# Mutations in a minibinder against an HD domain-containing protein

The target was an HD domain-containing protein from Bacteroidota, or possibly one domain of it.

Target sequence: MLERIQKFREYLDYVERHYLNVQKAWLEIKLQCNGKGFRFLDDDFVYHSIAAGVKAHDLSKLSAQEFTQYRQWFFPSEGEEKDKAAFDSAWEHHKANNDHHWQTWTKKYENHPYADAFVVEMVVDWMAMGYEFGDTPRQYYENNKDKIDLPQWAIDLMYDIFDCVCPVESN

Starting binder sequence: MDEVLRRFEEAFERLLEKLVEADSPLEIFRAMKEFFKELAEIVEESGPPPSESKEVSEVFDRKQEKMQRLLEELL

Backbone model:
């Protein structure tokens, strides 16, 4: 029991750290993209949609459907057998409740008039992961683009954002 | 055993009060981190037999699930 309780503490530390990195990434995007004509900074509905999603980012990880299932998978105690079925169920719940995942928003909201909010939140999440792992959102996308299925307008917007937050050096 | 269960119950009640009053996700994370810290202290202070019993584990699992359902309603 004690070790399992300590693994819950480690998992909470990880969830909190990622949450704080998401807040940092949102501030960085706003700073680097300011004054460049992006709708997500100029349209109040798009802006506040993103801000609300950032404020609530990944909080479903604390739900009864995700918390224990993710903890046992990523932070197992010694001798604890990982339960893949529990993890897979948590992942399906997570995707259904977190629209910033491209697997979700591209199916549910591609034609939504404010769908650029999901592109921005997706990039914010990749920036936050990059603070932990040392890569850029551009590097993450380019290393995984064979697996990531995005409409062309989202790709174009995403690269416009990358040019602000992780520009490629000119030769 | 009854002392471990009483201390767990008290810790759960403090957690629930903090969660209802929380105004931000960071307050939620803080409340939950304090909760698991308190539980770790109870287990360490009580020793293995009472704190590792099947009954105590089952109470912990039920209360954790209740906490998570409350969070789902608040979020």

Every structure and binding effect described here was predicted by computation, not measured.

## M32R

The first candidate put arginine in place of Met32, which sat on binder helix 2 against the target's Leu12, Leu62 and Phe67. Engineered into the starting design, the M32R mutation was predicted to loosen binding greatly. The complex could not be modelled with confidence, so the arginine's contacts were unknown. A charged group probably could not be buried among those nonpolar side chains, and Met32 stayed.

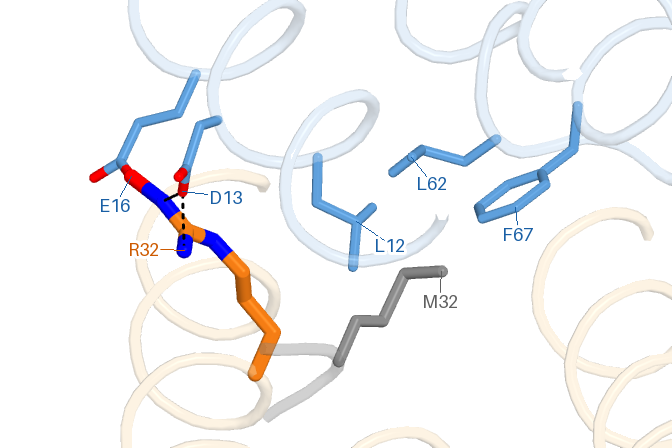
M32R, with the old side chain in gray, the new one in orange and target residues Leu12, Asp13, Glu16, Leu62 and Phe67 in blue. In every panel, a dashed line is a polar contact in that particular model; a bond that most other predictions lack is treated as absent in the text.

## F60A

F60A removed a ring on binder helix 4 that rested on the target's Arg4 and Phe8. Against the target, the F60A form performed worse in the prediction than the starting design. Ala60 made no lasting contact, and the losses included the neighboring salt bridge from binder Asp61 to target Arg4. The ring likely supplied nonpolar surface while holding that arginine in place, and Phe60 was retained.

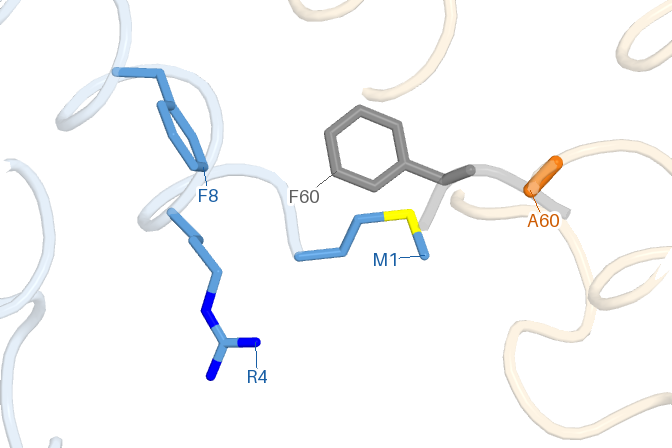
F60A with target residues Met1, Arg4 and Phe8.

## E72H

Glu72, late in binder helix 4, lay against the target's Ser63 and was changed to histidine. It seemed that E72H left predicted affinity about where it was. His72 only grazed target Ser63 and Gln65, suggesting that neither the negative charge nor close contact mattered much here. The mutation was not kept.

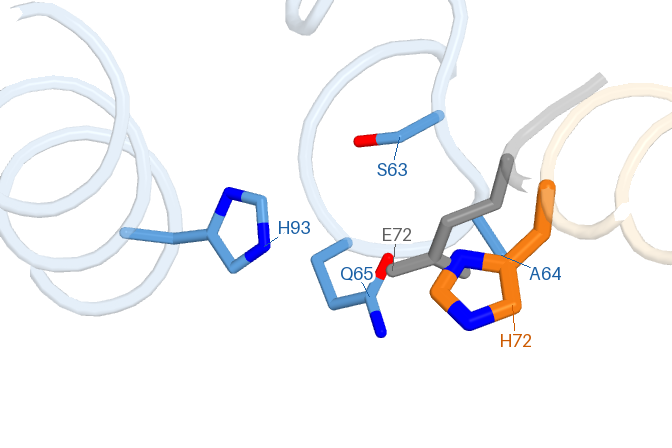
E72H beside the target's Ser63, Ala64, Gln65 and His93.

## K37S

K37S shortened a lysine on binder helix 2 that ran alongside the target's Arg9. Built into the starting design, the mutation roughly preserved modelled binding. Ser37 scarcely reached Arg9. Any lost packing may have been offset by separating two positive charges, or the contact may simply have been worth little. Lys37 remained.

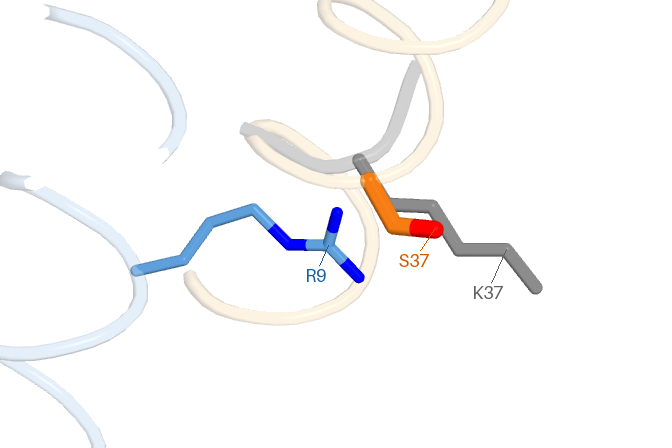
K37S and the target's Arg9.

## F8L

The binder's Phe8, on helix 1, touched the target's Met1, and this candidate replaced it with leucine. The F8L form was predicted to perform on a par with the starting design. Leu8 had no stable target contact; elsewhere, binder Leu75 gained target Leu62 and binder Glu44 lost target Leu2. The ring's contact with the tip of the target chain appeared dispensable, but the mutation was not adopted.

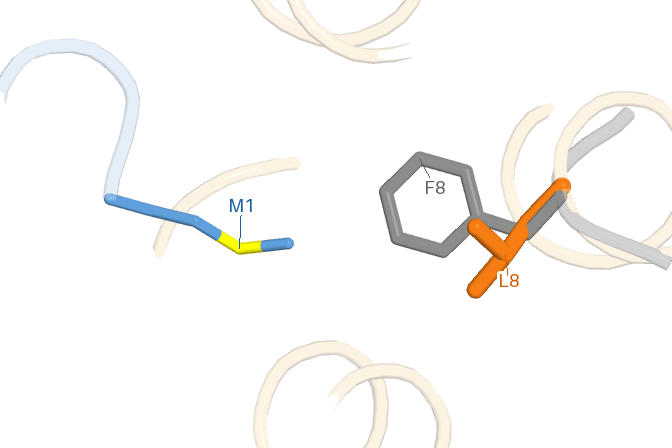
F8L shown with target Met1.

## R69S

Serine replaced Arg69, a residue on binder helix 4 that only brushed the target's Ala64. R69S appeared to leave computed affinity essentially unchanged. Ser69 held no steady contact, while binder Leu26 and Met67 picked up target Glu16 and Phe67, respectively, without evident benefit. Position 69 was probably peripheral, and the arginine stayed.

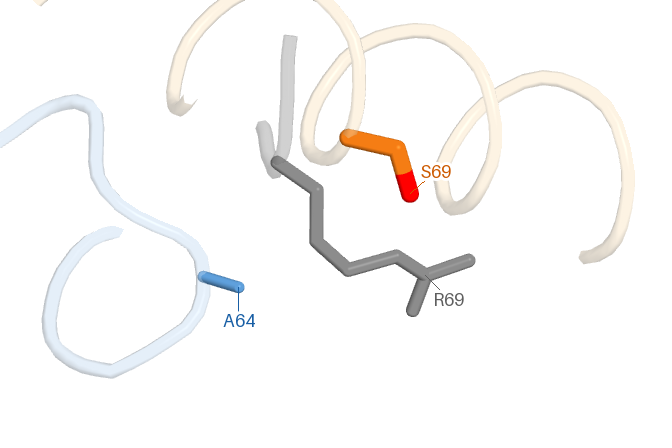
R69S near the target's Ala64.

## F8I

F8I exchanged the helix 1 ring that touched target Met1 for a side chain branched close to the backbone. Introduced into the starting design, the mutation was expected to preserve binding. Like leucine, Ile8 made no lasting target contact, which suggested that a smaller nonpolar residue was enough here. The starting sequence remained the best design so far.

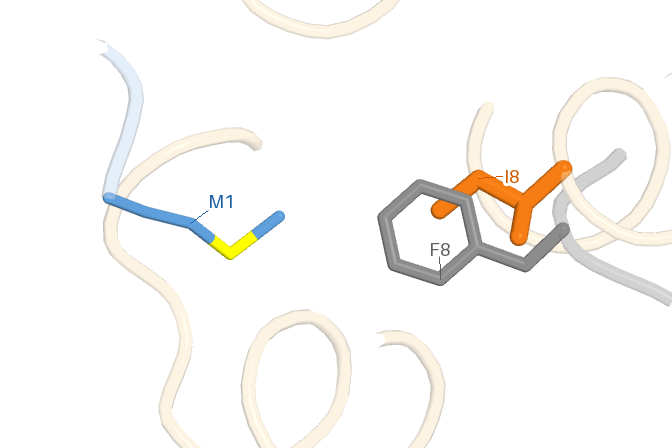
F8I shown with target Met1.

## Q68G

Gln68 on binder helix 4 pressed against the target's Ser63, Ala64 and Phe67, and Q68G removed its side chain altogether. Against the target, the Q68G form was predicted to perform better than the best design so far, and it was carried forward.

Gly68 only skimmed target Leu62, Ser63 and Ala64, but binder Met67 now met target Phe67 and binder Leu71 met target Leu62. Binder Lys33 lost its salt bridge to target Asp13, and binder Gln64 its hydrogen bond to target Thr68. Glycine usually costs a helix stability, but here the extra room may have let nonpolar neighbors settle closer to the target.

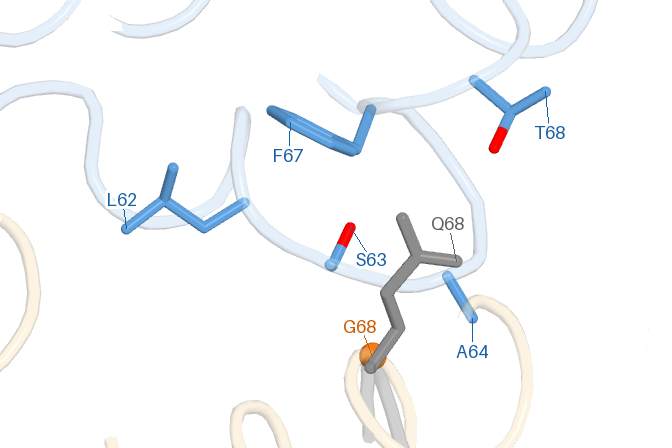
Q68G among target residues Leu62, Ser63, Ala64, Phe67 and Thr68.

## M32I

With Gly68 in place, this candidate substituted isoleucine for binder Met32, which still contacted the target's Leu12, Leu62 and Phe67. It seemed that M32I left predicted affinity much as it was. Ile32 kept the leucines but not Phe67. Among other shifts, binder Lys33 regained target Asp13 and binder Phe36 lost target Leu12. Set beside M32R, this suggested that nonpolar character mattered more than exact shape. Methionine was retained.

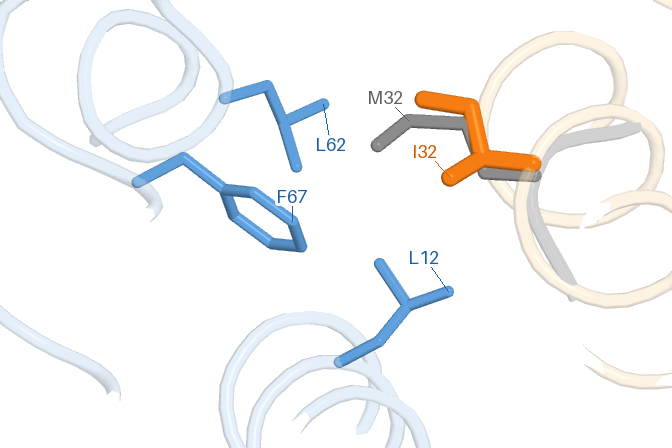
M32I with the target's Leu12, Leu62 and Phe67.

## E52D

E52D shortened an acidic side chain on binder helix 3 that had no regular contact with the target. Engineered into the best design so far, the mutation preserved predicted binding. Asp52 also stayed clear of the target, which probably explained the neutral result. A hydrogen bond appeared between binder Glu72 and the backbone of target Ala64, but the candidate was not taken further.

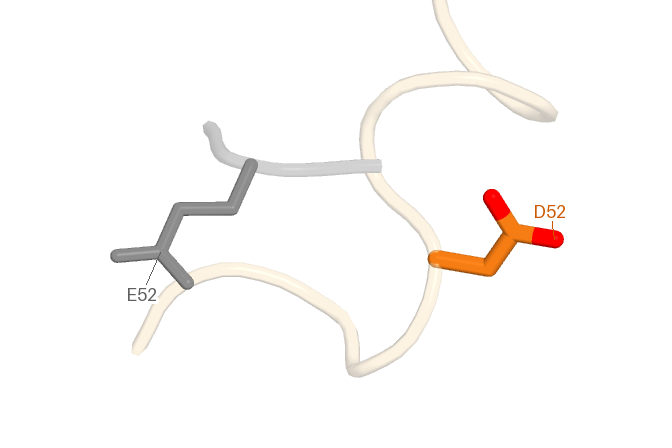
E52D, with the old binder laid onto the new pose and no target residue close enough to draw.

## F29Y

Phe29 on binder helix 2 nestled among the target's Leu12, Val15, Glu16, Tyr19, Leu59 and Leu62, and F29Y added a hydroxyl to its ring. The F29Y form was computed to perform worse than the best design so far. Tyr29 lost Leu12 and Leu59, and gains elsewhere, including salt bridges from binder Arg30 to target Glu16 and binder Lys33 to target Asp13, did not compensate. The largely nonpolar pocket probably accommodated the hydroxyl poorly, and Phe29 stayed.

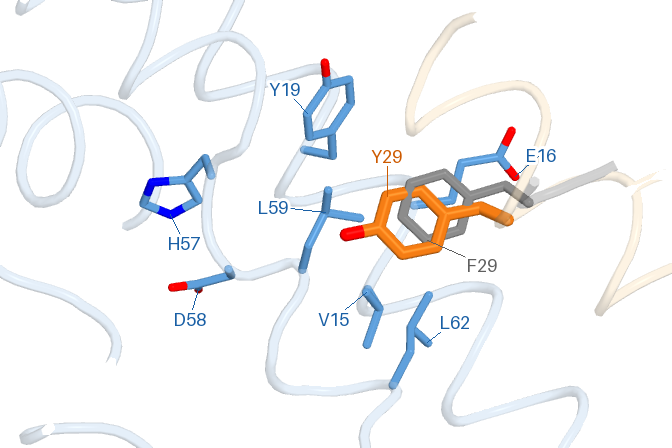
F29Y among target residues Val15, Glu16, Tyr19, His57, Asp58, Leu59 and Leu62.

## V56Y

Val56 on binder helix 4 made only glancing contact with the target's Met1 and was enlarged to tyrosine. V56Y appeared to leave modelled affinity lower, and it was dropped. Tyr56 did rest against Met1, so the contacts did not explain the decline. One possibility was that the bulky ring fitted awkwardly beside the target's N-terminus.

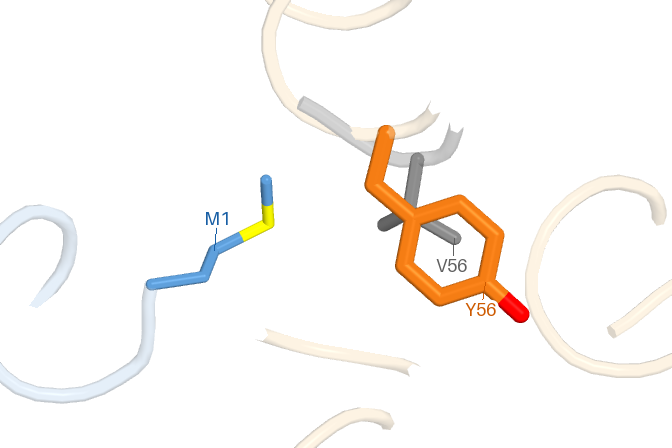
V56Y beside the target's Met1.

## Q64V

In the Gly68 design, Gln64 on binder helix 4 touched the target's Phe8 but no longer hydrogen-bonded to its Thr68. This candidate made it a valine. Built into the best design so far, the Q64V mutation was predicted to tighten binding, and it was carried forward with Q68G.

Val64 sat against target Phe67 instead of Phe8. A compact hydrocarbon probably suited this aromatic patch better than an amide, which is costly to shield from water without a hydrogen-bond partner.

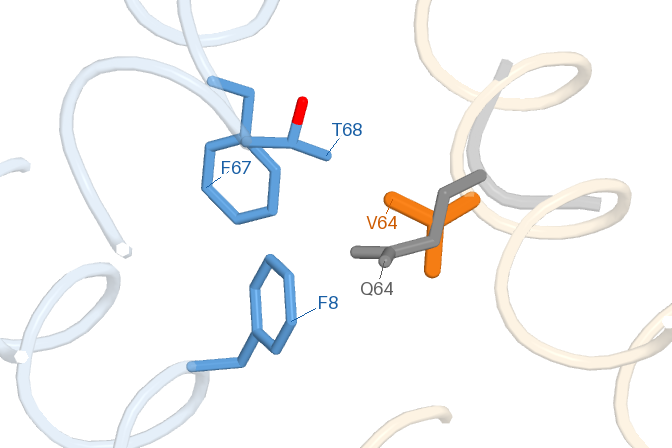
Q64V with target residues Phe8, Phe67 and Thr68.

## P25I

Pro25, early in binder helix 2, leaned on the target's Tyr19 and Leu59 and was replaced with isoleucine. In the prediction, the P25I form performed on a par with the best design so far. Ile25 kept the same partners, while binder Leu26 lost Tyr19 and binder Phe29 lost Leu59. The larger residue may merely have taken over surface from its neighbors, and proline remained.

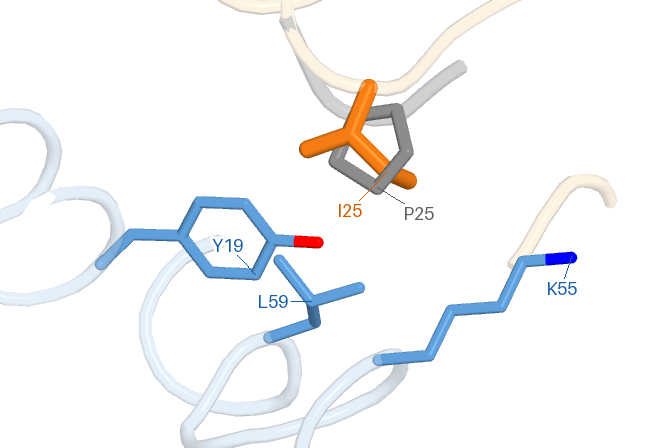
P25I near the target's Tyr19, Lys55 and Leu59.

## F29A

F29A cut binder Phe29 back to a methyl group in the pocket formed by target Leu12, Val15, Glu16, Tyr19, Leu59 and Leu62. It seemed that the mutation left predicted affinity far lower. Ala29 hardly reached Leu12, Val15 and Leu62. Nearby binder residues picked up contacts, but farther along helix 2, Val43 lost target Leu2 and Ile5. The ring, which was retained, likely anchored the helix by filling this pocket.

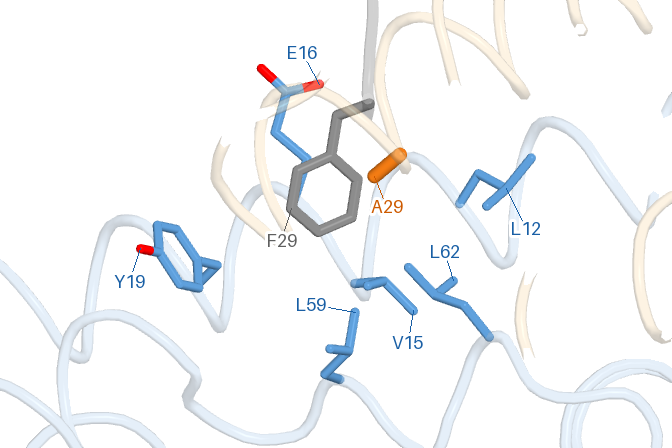
F29A among target residues Leu12, Val15, Glu16, Tyr19, Leu59 and Leu62.

## E72N

Binder Glu72, which now touched the target's Ser63 and hydrogen-bonded to its Gln65, was changed to asparagine. Introduced into the best design so far, the E72N mutation roughly preserved computed binding. Asn72 kept those interactions and added a hydrogen bond to the backbone of target Ala64. Competition from water may have limited the value of such bonds along this loop, and the mutation was not kept.

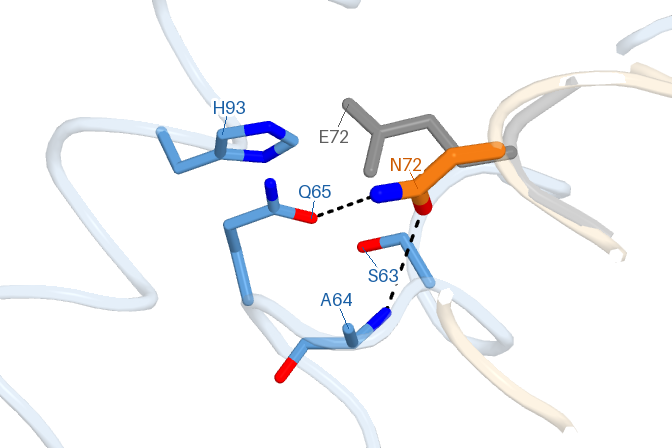
E72N beside the target's Ser63, Ala64, Gln65 and His93.

## Q64V with Q68G

The best design overall carried Q64V and Q68G. It was predicted to bind far better than the starting design, and its interface was modelled with confidence.

Final binder sequence: MDEVLRRFEEAFERLLEKLVEADSPLEIFRAMKEFFKELAEIVEESGPPPSESKEVSEVFDRKVEKMGRLLEELL

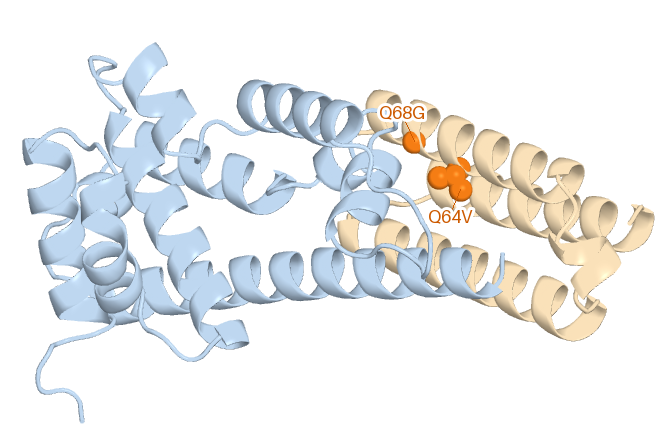
The final complex, with the target in pale blue, the binder in pale orange and the side chains that differ from the start as orange spheres.

The predictions favored a nonpolar core on binder helices 2 and 4. Position 29 did best as phenylalanine, between the target's Leu12, Tyr19 and Leu62. Position 32 accepted methionine or isoleucine, and position 60 favored its ring over alanine against target Arg4 and Phe8. Binder Leu26, Phe36, Leu39 and Val43 extended this surface, and Lys33 and Asp61 formed salt bridges to target Glu16 and Arg4, although none of these was mutated.

Near target Phe67, the predictions favored glycine at binder position 68 and valine at 64 over the original glutamines, with valine tested only alongside Gly68. The mutations tried at binder positions 8, 25, 37, 52, 69 and 72 made little difference, and extra polar contacts were no reliable sign of improvement. The changes to avoid, on these predictions, were arginine at 32, a hydroxyl on the ring at 29, removal of the ring at 29 or 60, and a bulky tyrosine at 56.